# How an antibody Fv meets a bacterial ABM domain

What is the target? It is a bacterial protein containing an ABM domain, a small fold known from antibiotic biosynthesis monooxygenases, and the sequence here may be one domain of it. The binder is an antibody Fv, a heavy-chain and a light-chain variable domain. The structures and the outcomes below are all computed, not measured, so every effect on binding is a prediction.

Target sequence: MHASIRRYKTRPGAAEELLQRVNAGFAAIISQAPGFLAYYALNAGNNVVVSFSLFDSADTAAASNRLAADWVRENIAALVVAPPEISGGPVTTMITARSGTTEDESLNI

Starting design: VH: EVQLQQSGAELVKPGASVKLSCTASGFKSSFNIFHWVKQRPEQGLEWIGRISPSRGSTRYDPKFQGKATITADTSSNSAYLQVSSLTSEDTAVYYCAREDFDKDYKMYWGQGTSVTVSS VL: DIQMTQTTSSLSASLGDRVTISCRASQDIDGDVNWYQQKPDGTVKLLIYYAKKLESGVPSRFSGSGSGTDYSLTISNLEQEDVATYFCQQDYNDYITFGGGTKLEIK

Structure prediction before any mutation:
């Protein structure tokens, strides 16, 4: 399991527009990519947007970065001031909250 | 070429309000930002605030909150600045500026609107 | 709020000179500095954004440099049309502030 983190520096006032374009356009594209597990994008403040993506392998994570680079060039290049800072690697610790934790306690099955 | 046309010079009395306009000529963009900037005679530039017309969001310098109101009309590609309770300190040239985010980032400035507050 | 200081209020230089205008921020602003030219007739243009990026259509004799709190605008091969007041401006947070300006004259 591999993660990719992309950090974008935006023009002032453009972060929410960037996020809207991601939600309206890129989210559907990346969710159909091979090995896709999860995608998060957030406004980090101070004209910074961060995305976090999770893929089942190093190869599918690497392919996703090419997919993102192509989409960024065509859709949000004017909203950012520089190429994204990209980091990533194997996920060695993963803990998620269990849906139905109360339901699990209430189940006698 | 995209140009910003600002409304004409204003001579107004203390205590009144004034509403200035800024219209972008050319094609519409889906996302842009208008800014308003004040310059008193022989002084520097002061940012008043900005508006994102497509999102309806505004941001003001605290110095101008309650004093200035920025609005926009996406159908006419225009932004407006209203300055209330005018005093001699409001005598200035008021500039609009517009940022476009289509293919390439671009910024345009209007010619300025002179406001004179005089009794 | 973030203060932008241009300690030099006016400069005199000769045609063909290389001129550097300095700007200091009251805190680290991560390169979120823009430079504007205001001609004597009041016309304003963006020259440089994000400290070093040249706006489309601006002559390459204009350049920006700096990081952290210290930033500069350089005009090489000074021309008569460069007579203007130059402002730095930060947009690091939600509030924009300008430097006091540096008036450039040709002697």
């Amino acid at each position: 399991m591999h993660a990719s983190i992309r950090r974008y520096k935006t023009r002032p006032g453009a972060a929410e527009e960037l996020l809207q374009r991601v939600n309206a356009g890129f989210a559907a594209i990346i969710s159909q990519a091979p090995g896709f597990l999860a995608y998060y994008a957030l406004n980090a403040g101070n004209n910074v947007v961060v995305s976090f993506s999770l893929f089942d392998s190093a190869d599918t994570a690497a392919a996703s970065n090419r997919l993102a680079a192509d989409w960024v060039r065509e859709n949000i290049a004017a909203l950012v001031v520089a190429p994204p800072e990209i980091s990533g690697g194997p996920v060695t610790t993963m803990i998620t909250a269990r849906s139905g934790t109360t339901e699990d306690e209430s189940l006698n099955i | 070429e995209v140009q910003l046309q600002q409304s004409g010079a204003e001579l107004v009395k203390p205590g009144a309000s004034v509403k200035l306009s800024c219209t972008a000529s050319g094609f519409k963009s889906s996302f842009n930002i208008f800014h308003w900037v004040k310059q008193r005679p022989e002084q520097g530039l002061e940012w008043i605030g900005r508006i994102s017309p497509s999102r309806g969001s505004t941001r003001y310098d605290p110095k101008f909150q309650g004093k200035a109101t920025i609005t926009a009309d996406t159908s006419s590609n225009s932004a407006y600045l209203q300055v209330s309770s005018l005093t001699s300190e409001d005598t200035a040239v008021y500039y609009c500026a517009r940022e476009d985010f289509d293919k390439d980032y671009k910024m345009y400035w209007g010619q300025g609107t002179s406001v004179t507050v005089s009794s | 709020d973030i203060q932008m200081t241009q300690t030099t209020s006016s400069l005199s230089a000769s045609l063909g000179d290389r001129v550097t205008i300095s700007c200091r921020a009251s805190q680290d602003i991560d390169g979120d500095v823009n430079w504007y030219q205001q001609k004597p007739d009041g016309t304003v243009k963006l020259l440089i954004y994000y400290a070093k990026k040249l706006e489309s259509g601006v002559p390459s004799r204009f350049s920006g440099s700096g990081s952290g709190t210290d930033y500069s605008l350089t005009i090489s091969n000074l021309e008569q049309e460069d007579v203007a007041t130059y402002f730095c401006q930060q947009d690091y947070n939600d509030y924009i502030t300008f430097g006091g300006g540096t008036k450039l004259e040709i002697k």

Where does the binder sit? Numbering runs sequentially along each chain. The site joins the target's strand residues K9 and T10, the loop R11, P12 and G13, and the helix residues A14, E16, E17, Q20 and R21. Beside them lie A78 and L79 from another helix, and the loop residues N47, V81 and A82. It is a mixed surface, with basic, acidic and small nonpolar patches close together. The starting design is the first running best, and each variant is compared with the running best of its moment.

## Heavy-chain CDR-H3 over target R11 and A78

What happens when heavy-chain F101, in CDR-H3, becomes glutamine (F101Q)? The variant is a far poorer predicted binder, and the starting design stays the running best. F101 lays its ring against target R11, A78 and L79. For Q101 the model offers no reliable placement. A likely reason is that a polar amide is a poor substitute for an aromatic ring beside A78 and L79.

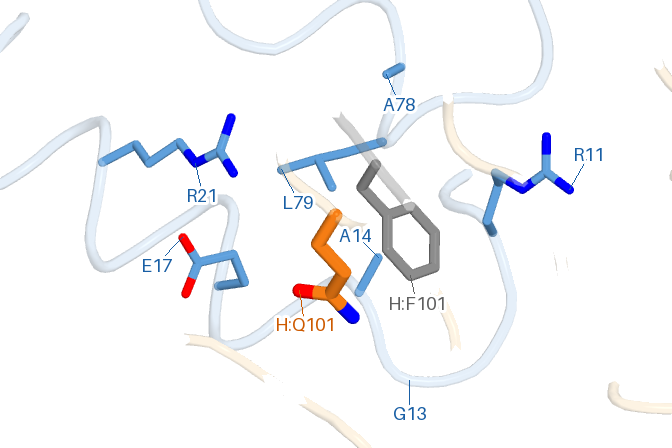
Close-up of heavy-chain F101Q, with the old side chain gray, the new one orange, and target R11, G13, A14, E17, R21, A78 and L79 blue. Here and below, any dashes link polar atoms that lie close in one sampled model; the description keeps to bonds found in a majority of the models.

Does heavy-chain Y105, also in CDR-H3, do anything that glycine would not (Y105G)? Predicted affinity decreases, plainly, and the running best is unchanged. Y105 packs against target R11 and hydrogen-bonds to it. G105 has no side chain, and only its backbone still hydrogen-bonds to R11. Nearby, heavy-chain E99 loses its salt bridge with R11, while F101 gives up A78 and picks up A14. The loss of the tyrosine ring probably accounts for much of the drop.

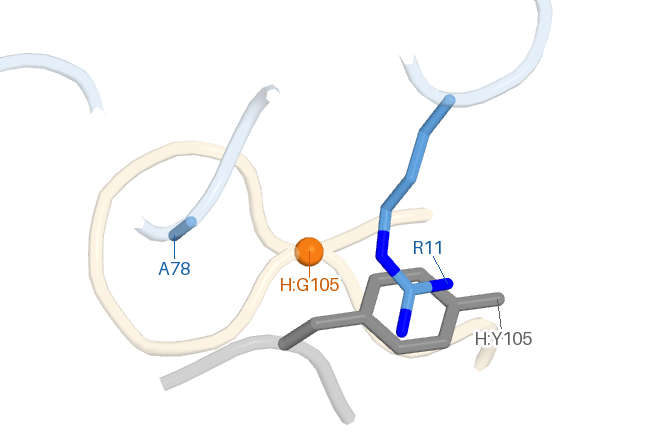
Close-up of heavy-chain Y105G with target R11 and A78.

## Heavy-chain CDR-H1 and CDR-H2 along the target helix

What does one added hydroxyl do at heavy-chain F31, in CDR-H1 (F31Y)? It is predicted to weaken binding by a large margin, so F31 stays. F31 nestles against target A14, E17 and L79, whereas Y31 keeps only E17. The rest of the interface shifts too: heavy-chain R55 and E99 lose their salt bridges with E17 and R11, and F101 trades R11 for A14. Light-chain Y50 is unaltered, but the neighboring Y49 now reaches V81. The inference is that a polar hydroxyl fits badly near A14 and L79.

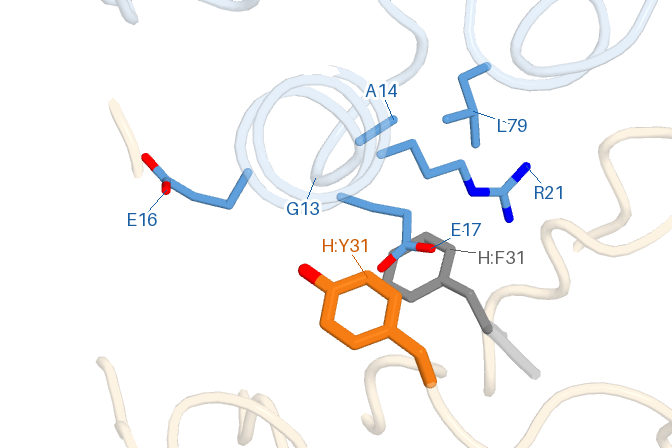
Close-up of heavy-chain F31Y with target G13, A14, E16, E17, R21 and L79.

Can heavy-chain S54, in CDR-H2, be put to work as a lysine (S54K)? By the score the variant is level with the running best, which is kept. S54 makes no steady contact with the target, while K54 packs against E17 and forms a salt bridge with it. So a new contact appears without a predicted gain. Perhaps that is because heavy-chain R55 already pairs with the same glutamate.

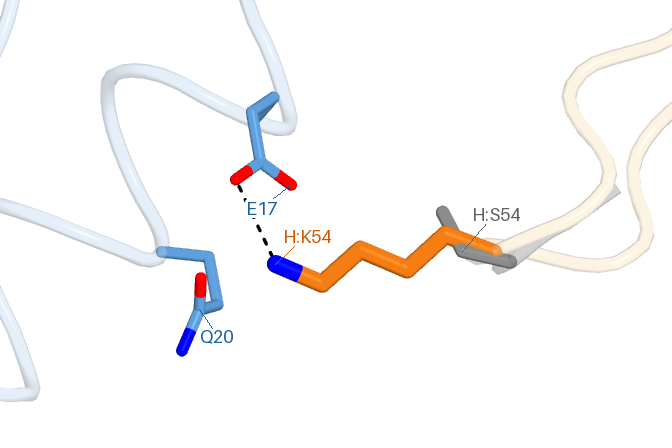
Close-up of heavy-chain S54K with target E17 and Q20.

## Light-chain CDR-L2, with heavy-chain I33 and F101

How much does the hydroxyl of light-chain Y50, in CDR-L2, matter (Y50F)? The variant is inferior by the score, and Y50 remains in the running best. Y50 packs against target K9 and V81; F50 holds on to V81 alone. Elsewhere heavy-chain F101 gains a backbone hydrogen bond to R21 and Y105 touches A78, yet neither offsets the predicted loss. Plausibly, phenylalanine is less suited to the charged, polar end of K9.

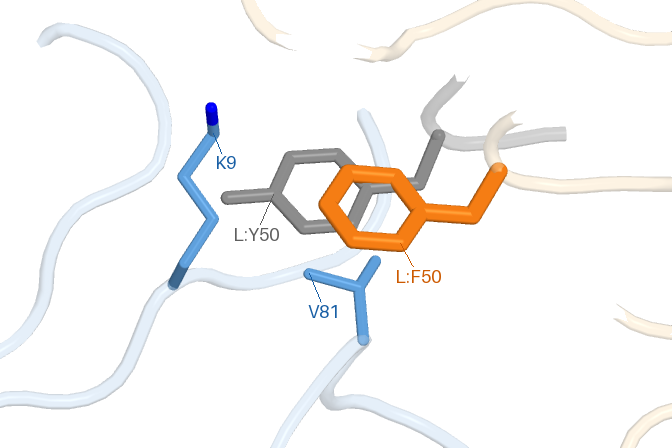
Close-up of light-chain Y50F with target K9 and V81.

Is the exact shape of heavy-chain I33, in CDR-H1, important, or will leucine do (I33L)? Predicted affinity is essentially unchanged, and I33 is retained. Both side chains rest on target G13. Around them, heavy-chain E99 loses its salt bridge with R11, while light-chain D30 gains one with R7 and light-chain D32 gains a hydrogen bond to N47. Since the two residues have the same size and greasy character, a near tie is unsurprising.

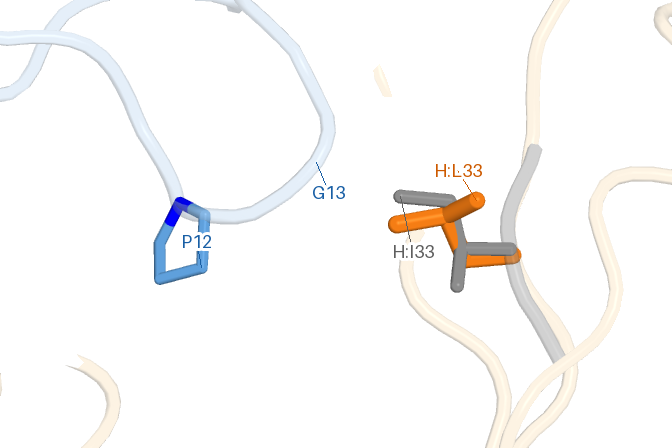
Close-up of heavy-chain I33L with target P12 and G13.

Would a larger aromatic serve at heavy-chain F101 (F101W)? It makes a much poorer predicted binder, and the running best does not move. The phenylalanine contacts with target R11, A78 and L79 are replaced by a tryptophan whose position the model cannot fix with confidence. Tryptophan is aromatic but bulkier, so the inference is that there is little spare room here.

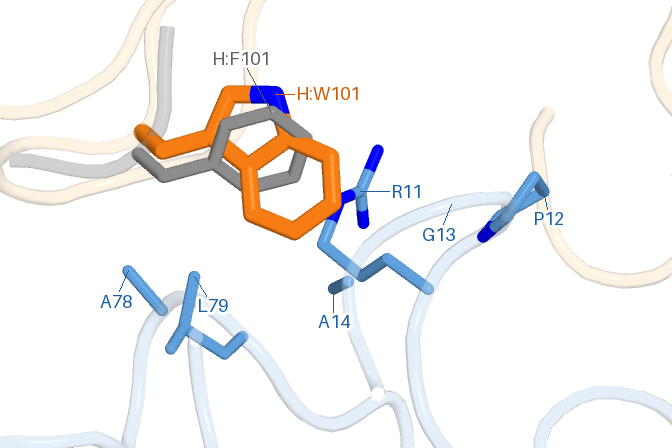
Close-up of heavy-chain F101W with target R11, P12, G13, A14, A78 and L79.

What if light-chain Y50 is swapped for a flexible, nonpolar methionine (Y50M)? The change is predicted to weaken binding, and the tyrosine is kept. M50 still lies against target V81 but no longer against K9. Light-chain D30 also loses its salt bridge with K9, and heavy-chain Y105 its hydrogen bond to R11. Two gains, heavy-chain R55 on Q20 and a backbone hydrogen bond from light-chain Y92 to K9, do not make up for this. As with F50, a side chain lacking a polar group loses K9.

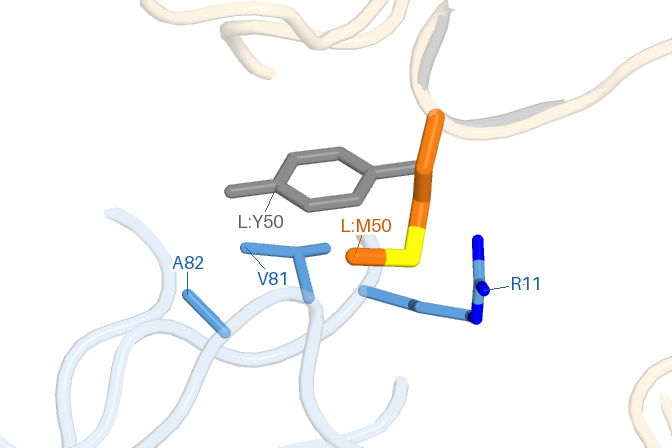
Close-up of light-chain Y50M with target R11, V81 and A82, the old binder laid onto the new pose.

And if heavy-chain F101 keeps its ring but gains a hydroxyl (F101Y)? Predicted affinity decreases sharply, and F101 holds its place. The model gives no trustworthy position for Y101, so its lost contacts with target R11, A78 and L79 cannot be traced one by one. The added polar group is probably unwelcome beside A78 and L79.

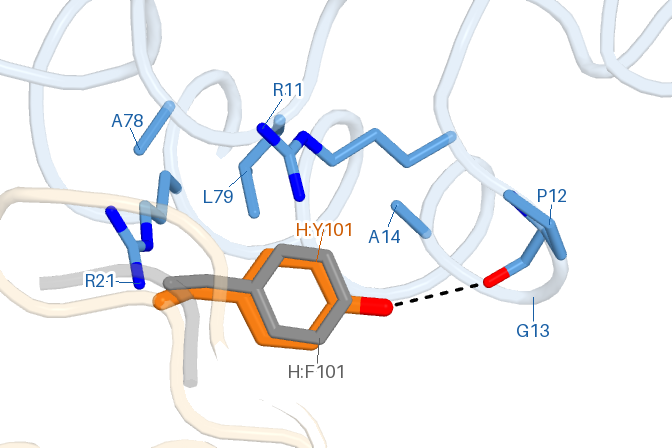
Close-up of heavy-chain F101Y with target R11, P12, G13, A14, R21, A78 and L79.

## Heavy-chain K103 and the light-chain loops

What does reversing the charge at heavy-chain K103, in CDR-H3, do (K103E)? The variant is a better predicted binder and becomes the running best, so E103 is carried forward. The direct contacts explain little: lysine and glutamate alike only graze target A78. Elsewhere heavy-chain R55 now packs against E17, and light-chain D32 gains a hydrogen bond to N47. One tentative inference is that a negative charge suits the general neighborhood of the basic R11 and R21, though no new salt bridge to them appears.

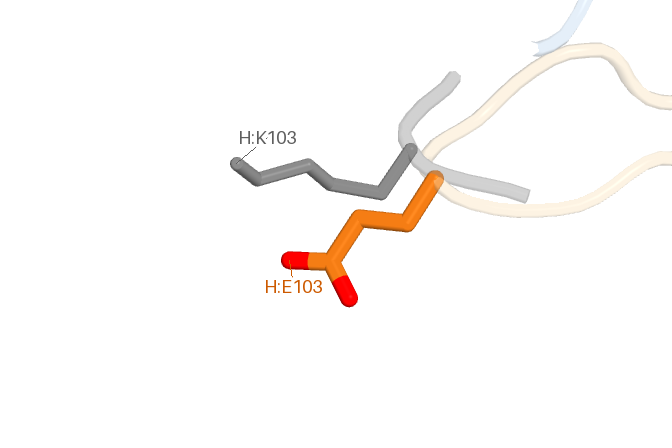
Close-up of heavy-chain K103E, where no target residue is close enough to be drawn.

Is there room for a large aromatic at light-chain N93, in CDR-L3 (N93W)? The variant is far inferior by the score, and N93 stays. The asparagine has only a marginal contact with target N46, and W93 has no dependable modeled placement. Its much greater bulk may disturb the fit, but the contacts cannot confirm that.

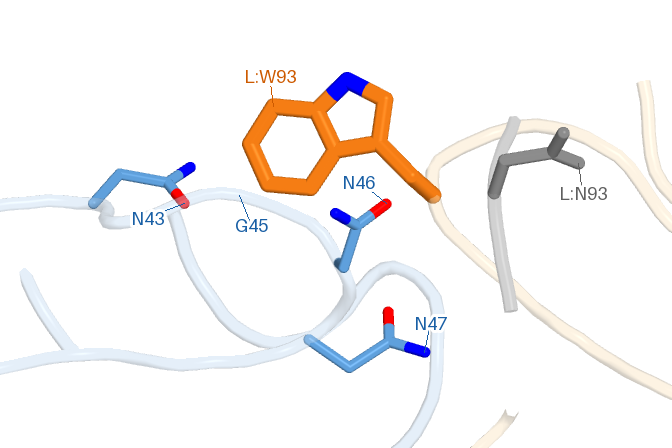
Close-up of light-chain N93W with target N43, G45, N46 and N47, the variant laid onto the earlier design's pose.

How does a positive charge fare at light-chain Y50 (Y50K)? It is predicted to weaken binding greatly, so the running best stands. Y50 packs on target K9 and V81, and K50 settles into no clear position. Here the likely reason is simple: lysine facing lysine puts like charges together.

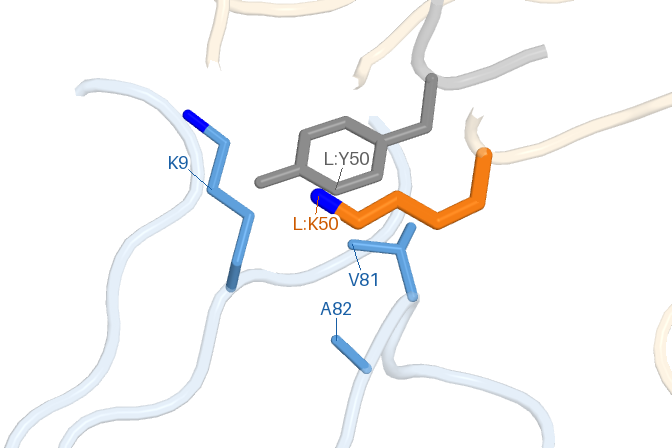
Close-up of light-chain Y50K with target K9, V81 and A82.

Could a small, neutral polar residue replace light-chain Y50 instead (Y50N)? This too is a much poorer predicted binder, and Y50 is kept. The model is again unsure where the new side chain goes, leaving the tyrosine's packing on target K9 and V81 without a clear replacement. Asparagine is polar but short and has no ring, so it probably cannot cover the same surface.

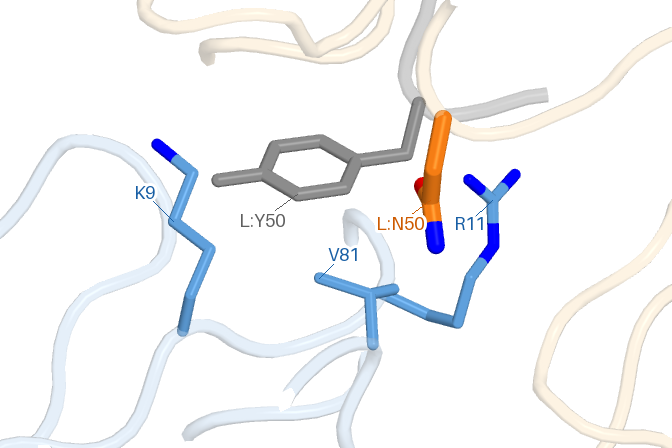
Close-up of light-chain Y50N with target K9, R11 and V81, the variant laid onto the earlier design's pose.

What follows if light-chain D32, in CDR-L1, gives up its charge for an aromatic ring (D32Y)? Predicted affinity increases, and the variant is the new running best, now carrying both heavy-chain E103 and light-chain Y32. D32 had a salt bridge with target K9 and a hydrogen bond to N47. Y32 instead packs on P12 and N47, and its side chain hydrogen-bonds to the backbone of T10. Light-chain Y50 exchanges its packing on K9 for a hydrogen bond to it, while light-chain D91 and Y92 lose contacts with N47 and N46. The inference is that a broad ring with a polar tip suits this mixed surface better than a small charged group, especially as light-chain D30 still pairs with K9.

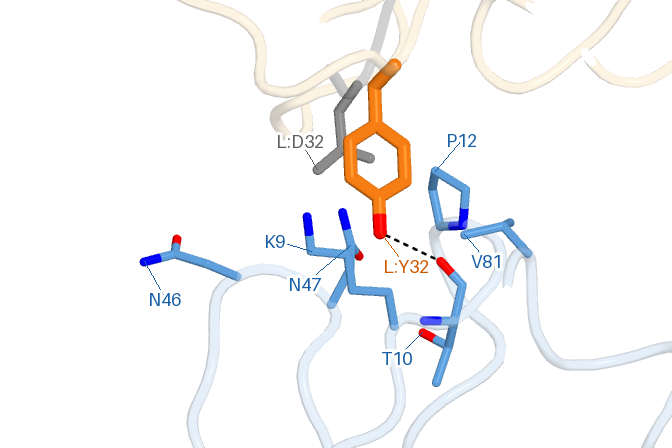
Close-up of light-chain D32Y with target K9, T10, P12, N46, N47 and V81.

## Heavy-chain F101 again, then the CDR-L2 and CDR-H2 edges

Can a nonpolar side chain without a ring stand in for heavy-chain F101 (F101L)? It is predicted to weaken binding, and F101 remains. L101 keeps target R11 and L79 but loses A78. Heavy-chain D102 gains a salt bridge with R21, and R55 lets go of E16. Leucine is greasy enough for the site, but it probably offers less surface than the flat ring.

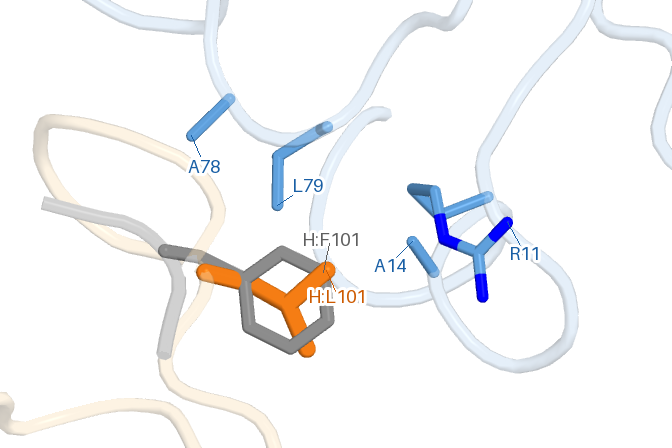
Close-up of heavy-chain F101L with target R11, A14, A78 and L79.

Does light-chain K52, in CDR-L2, contribute through its charge (K52S)? The score barely separates the two designs, and K52 is retained. Neither lysine nor serine makes a steady contact with the target, which fits the flat result.

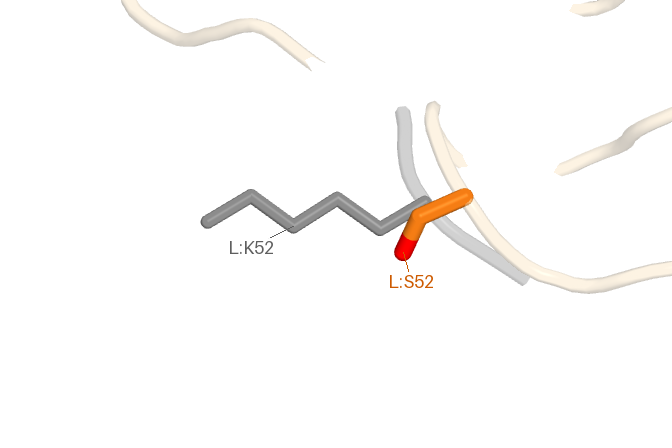
Close-up of light-chain K52S, where no target residue is close enough to be drawn.

How much rests on the salt bridge from heavy-chain R55, in CDR-H2 (R55L)? Predicted binding is about equal, and R55 stays in the running best. The arginine packs on target E16 and pairs with E17, while L55 only skims G13, E16, E17 and Q20. Losing a charge pair at no predicted cost suggests that its benefit is largely offset, perhaps by the price of stripping water from charged groups.

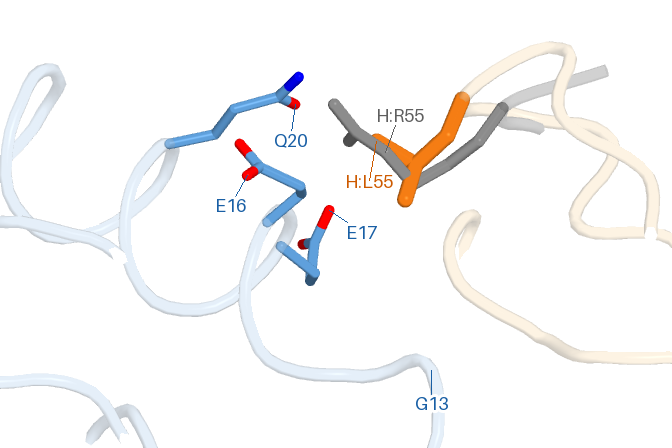
Close-up of heavy-chain R55L with target G13, E16, E17 and Q20.

Which design is best overall? It is the start plus two changes, heavy-chain K103E and light-chain D32Y, and it is a far better predicted binder than the start. Its modeled interface earns moderate confidence.

Final design: VH: EVQLQQSGAELVKPGASVKLSCTASGFKSSFNIFHWVKQRPEQGLEWIGRISPSRGSTRYDPKFQGKATITADTSSNSAYLQVSSLTSEDTAVYYCAREDFDEDYKMYWGQGTSVTVSS VL: DIQMTQTTSSLSASLGDRVTISCRASQDIDGYVNWYQQKPDGTVKLLIYYAKKLESGVPSRFSGSGSGTDYSLTISNLEQEDVATYFCQQDYNDYITFGGGTKLEIK

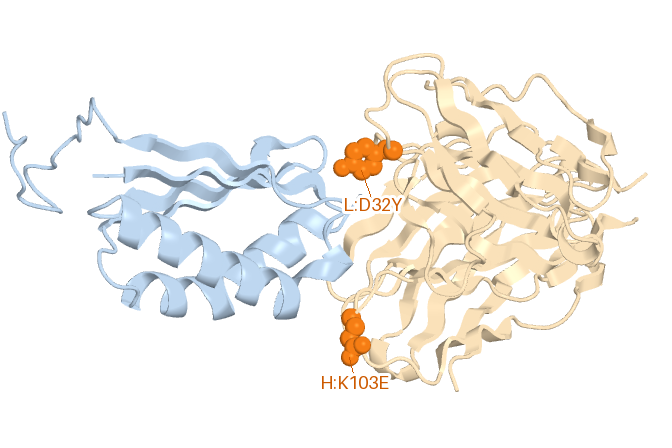
The whole final complex, with the target pale blue, the binder pale orange, and the side chains that differ from the start shown as orange spheres.

## What this target wants from a binder

Which positions carry the interface? The predictions favor phenylalanine at heavy-chain F101, over A78, L79 and R11: glutamine, tryptophan, tyrosine and leucine all score worse, leucine less severely. They also favor phenylalanine at heavy-chain F31, against A14 and L79, where tyrosine does badly. Heavy-chain Y105 should keep a side chain on R11, though only glycine was tried.

What does the light chain need? Tyrosine is favored at Y50, where it meets both K9 and V81; phenylalanine and methionine are worse, and lysine and asparagine much worse. At position 32, tyrosine is preferred to aspartate beside T10, P12 and N47.

Where is there freedom? Heavy-chain I33 tolerates leucine, and changes at heavy-chain S54 and R55 and light-chain K52 make little predicted difference. A new salt bridge with E17 is therefore no guarantee of a gain. Glutamate at heavy-chain position 103 is favored, for reasons the contacts leave open.

What should be avoided? The predictions speak against added polarity at heavy-chain F31 and F101, extra bulk at heavy-chain F101 and light-chain N93, and a positive charge facing K9 from light-chain position 50.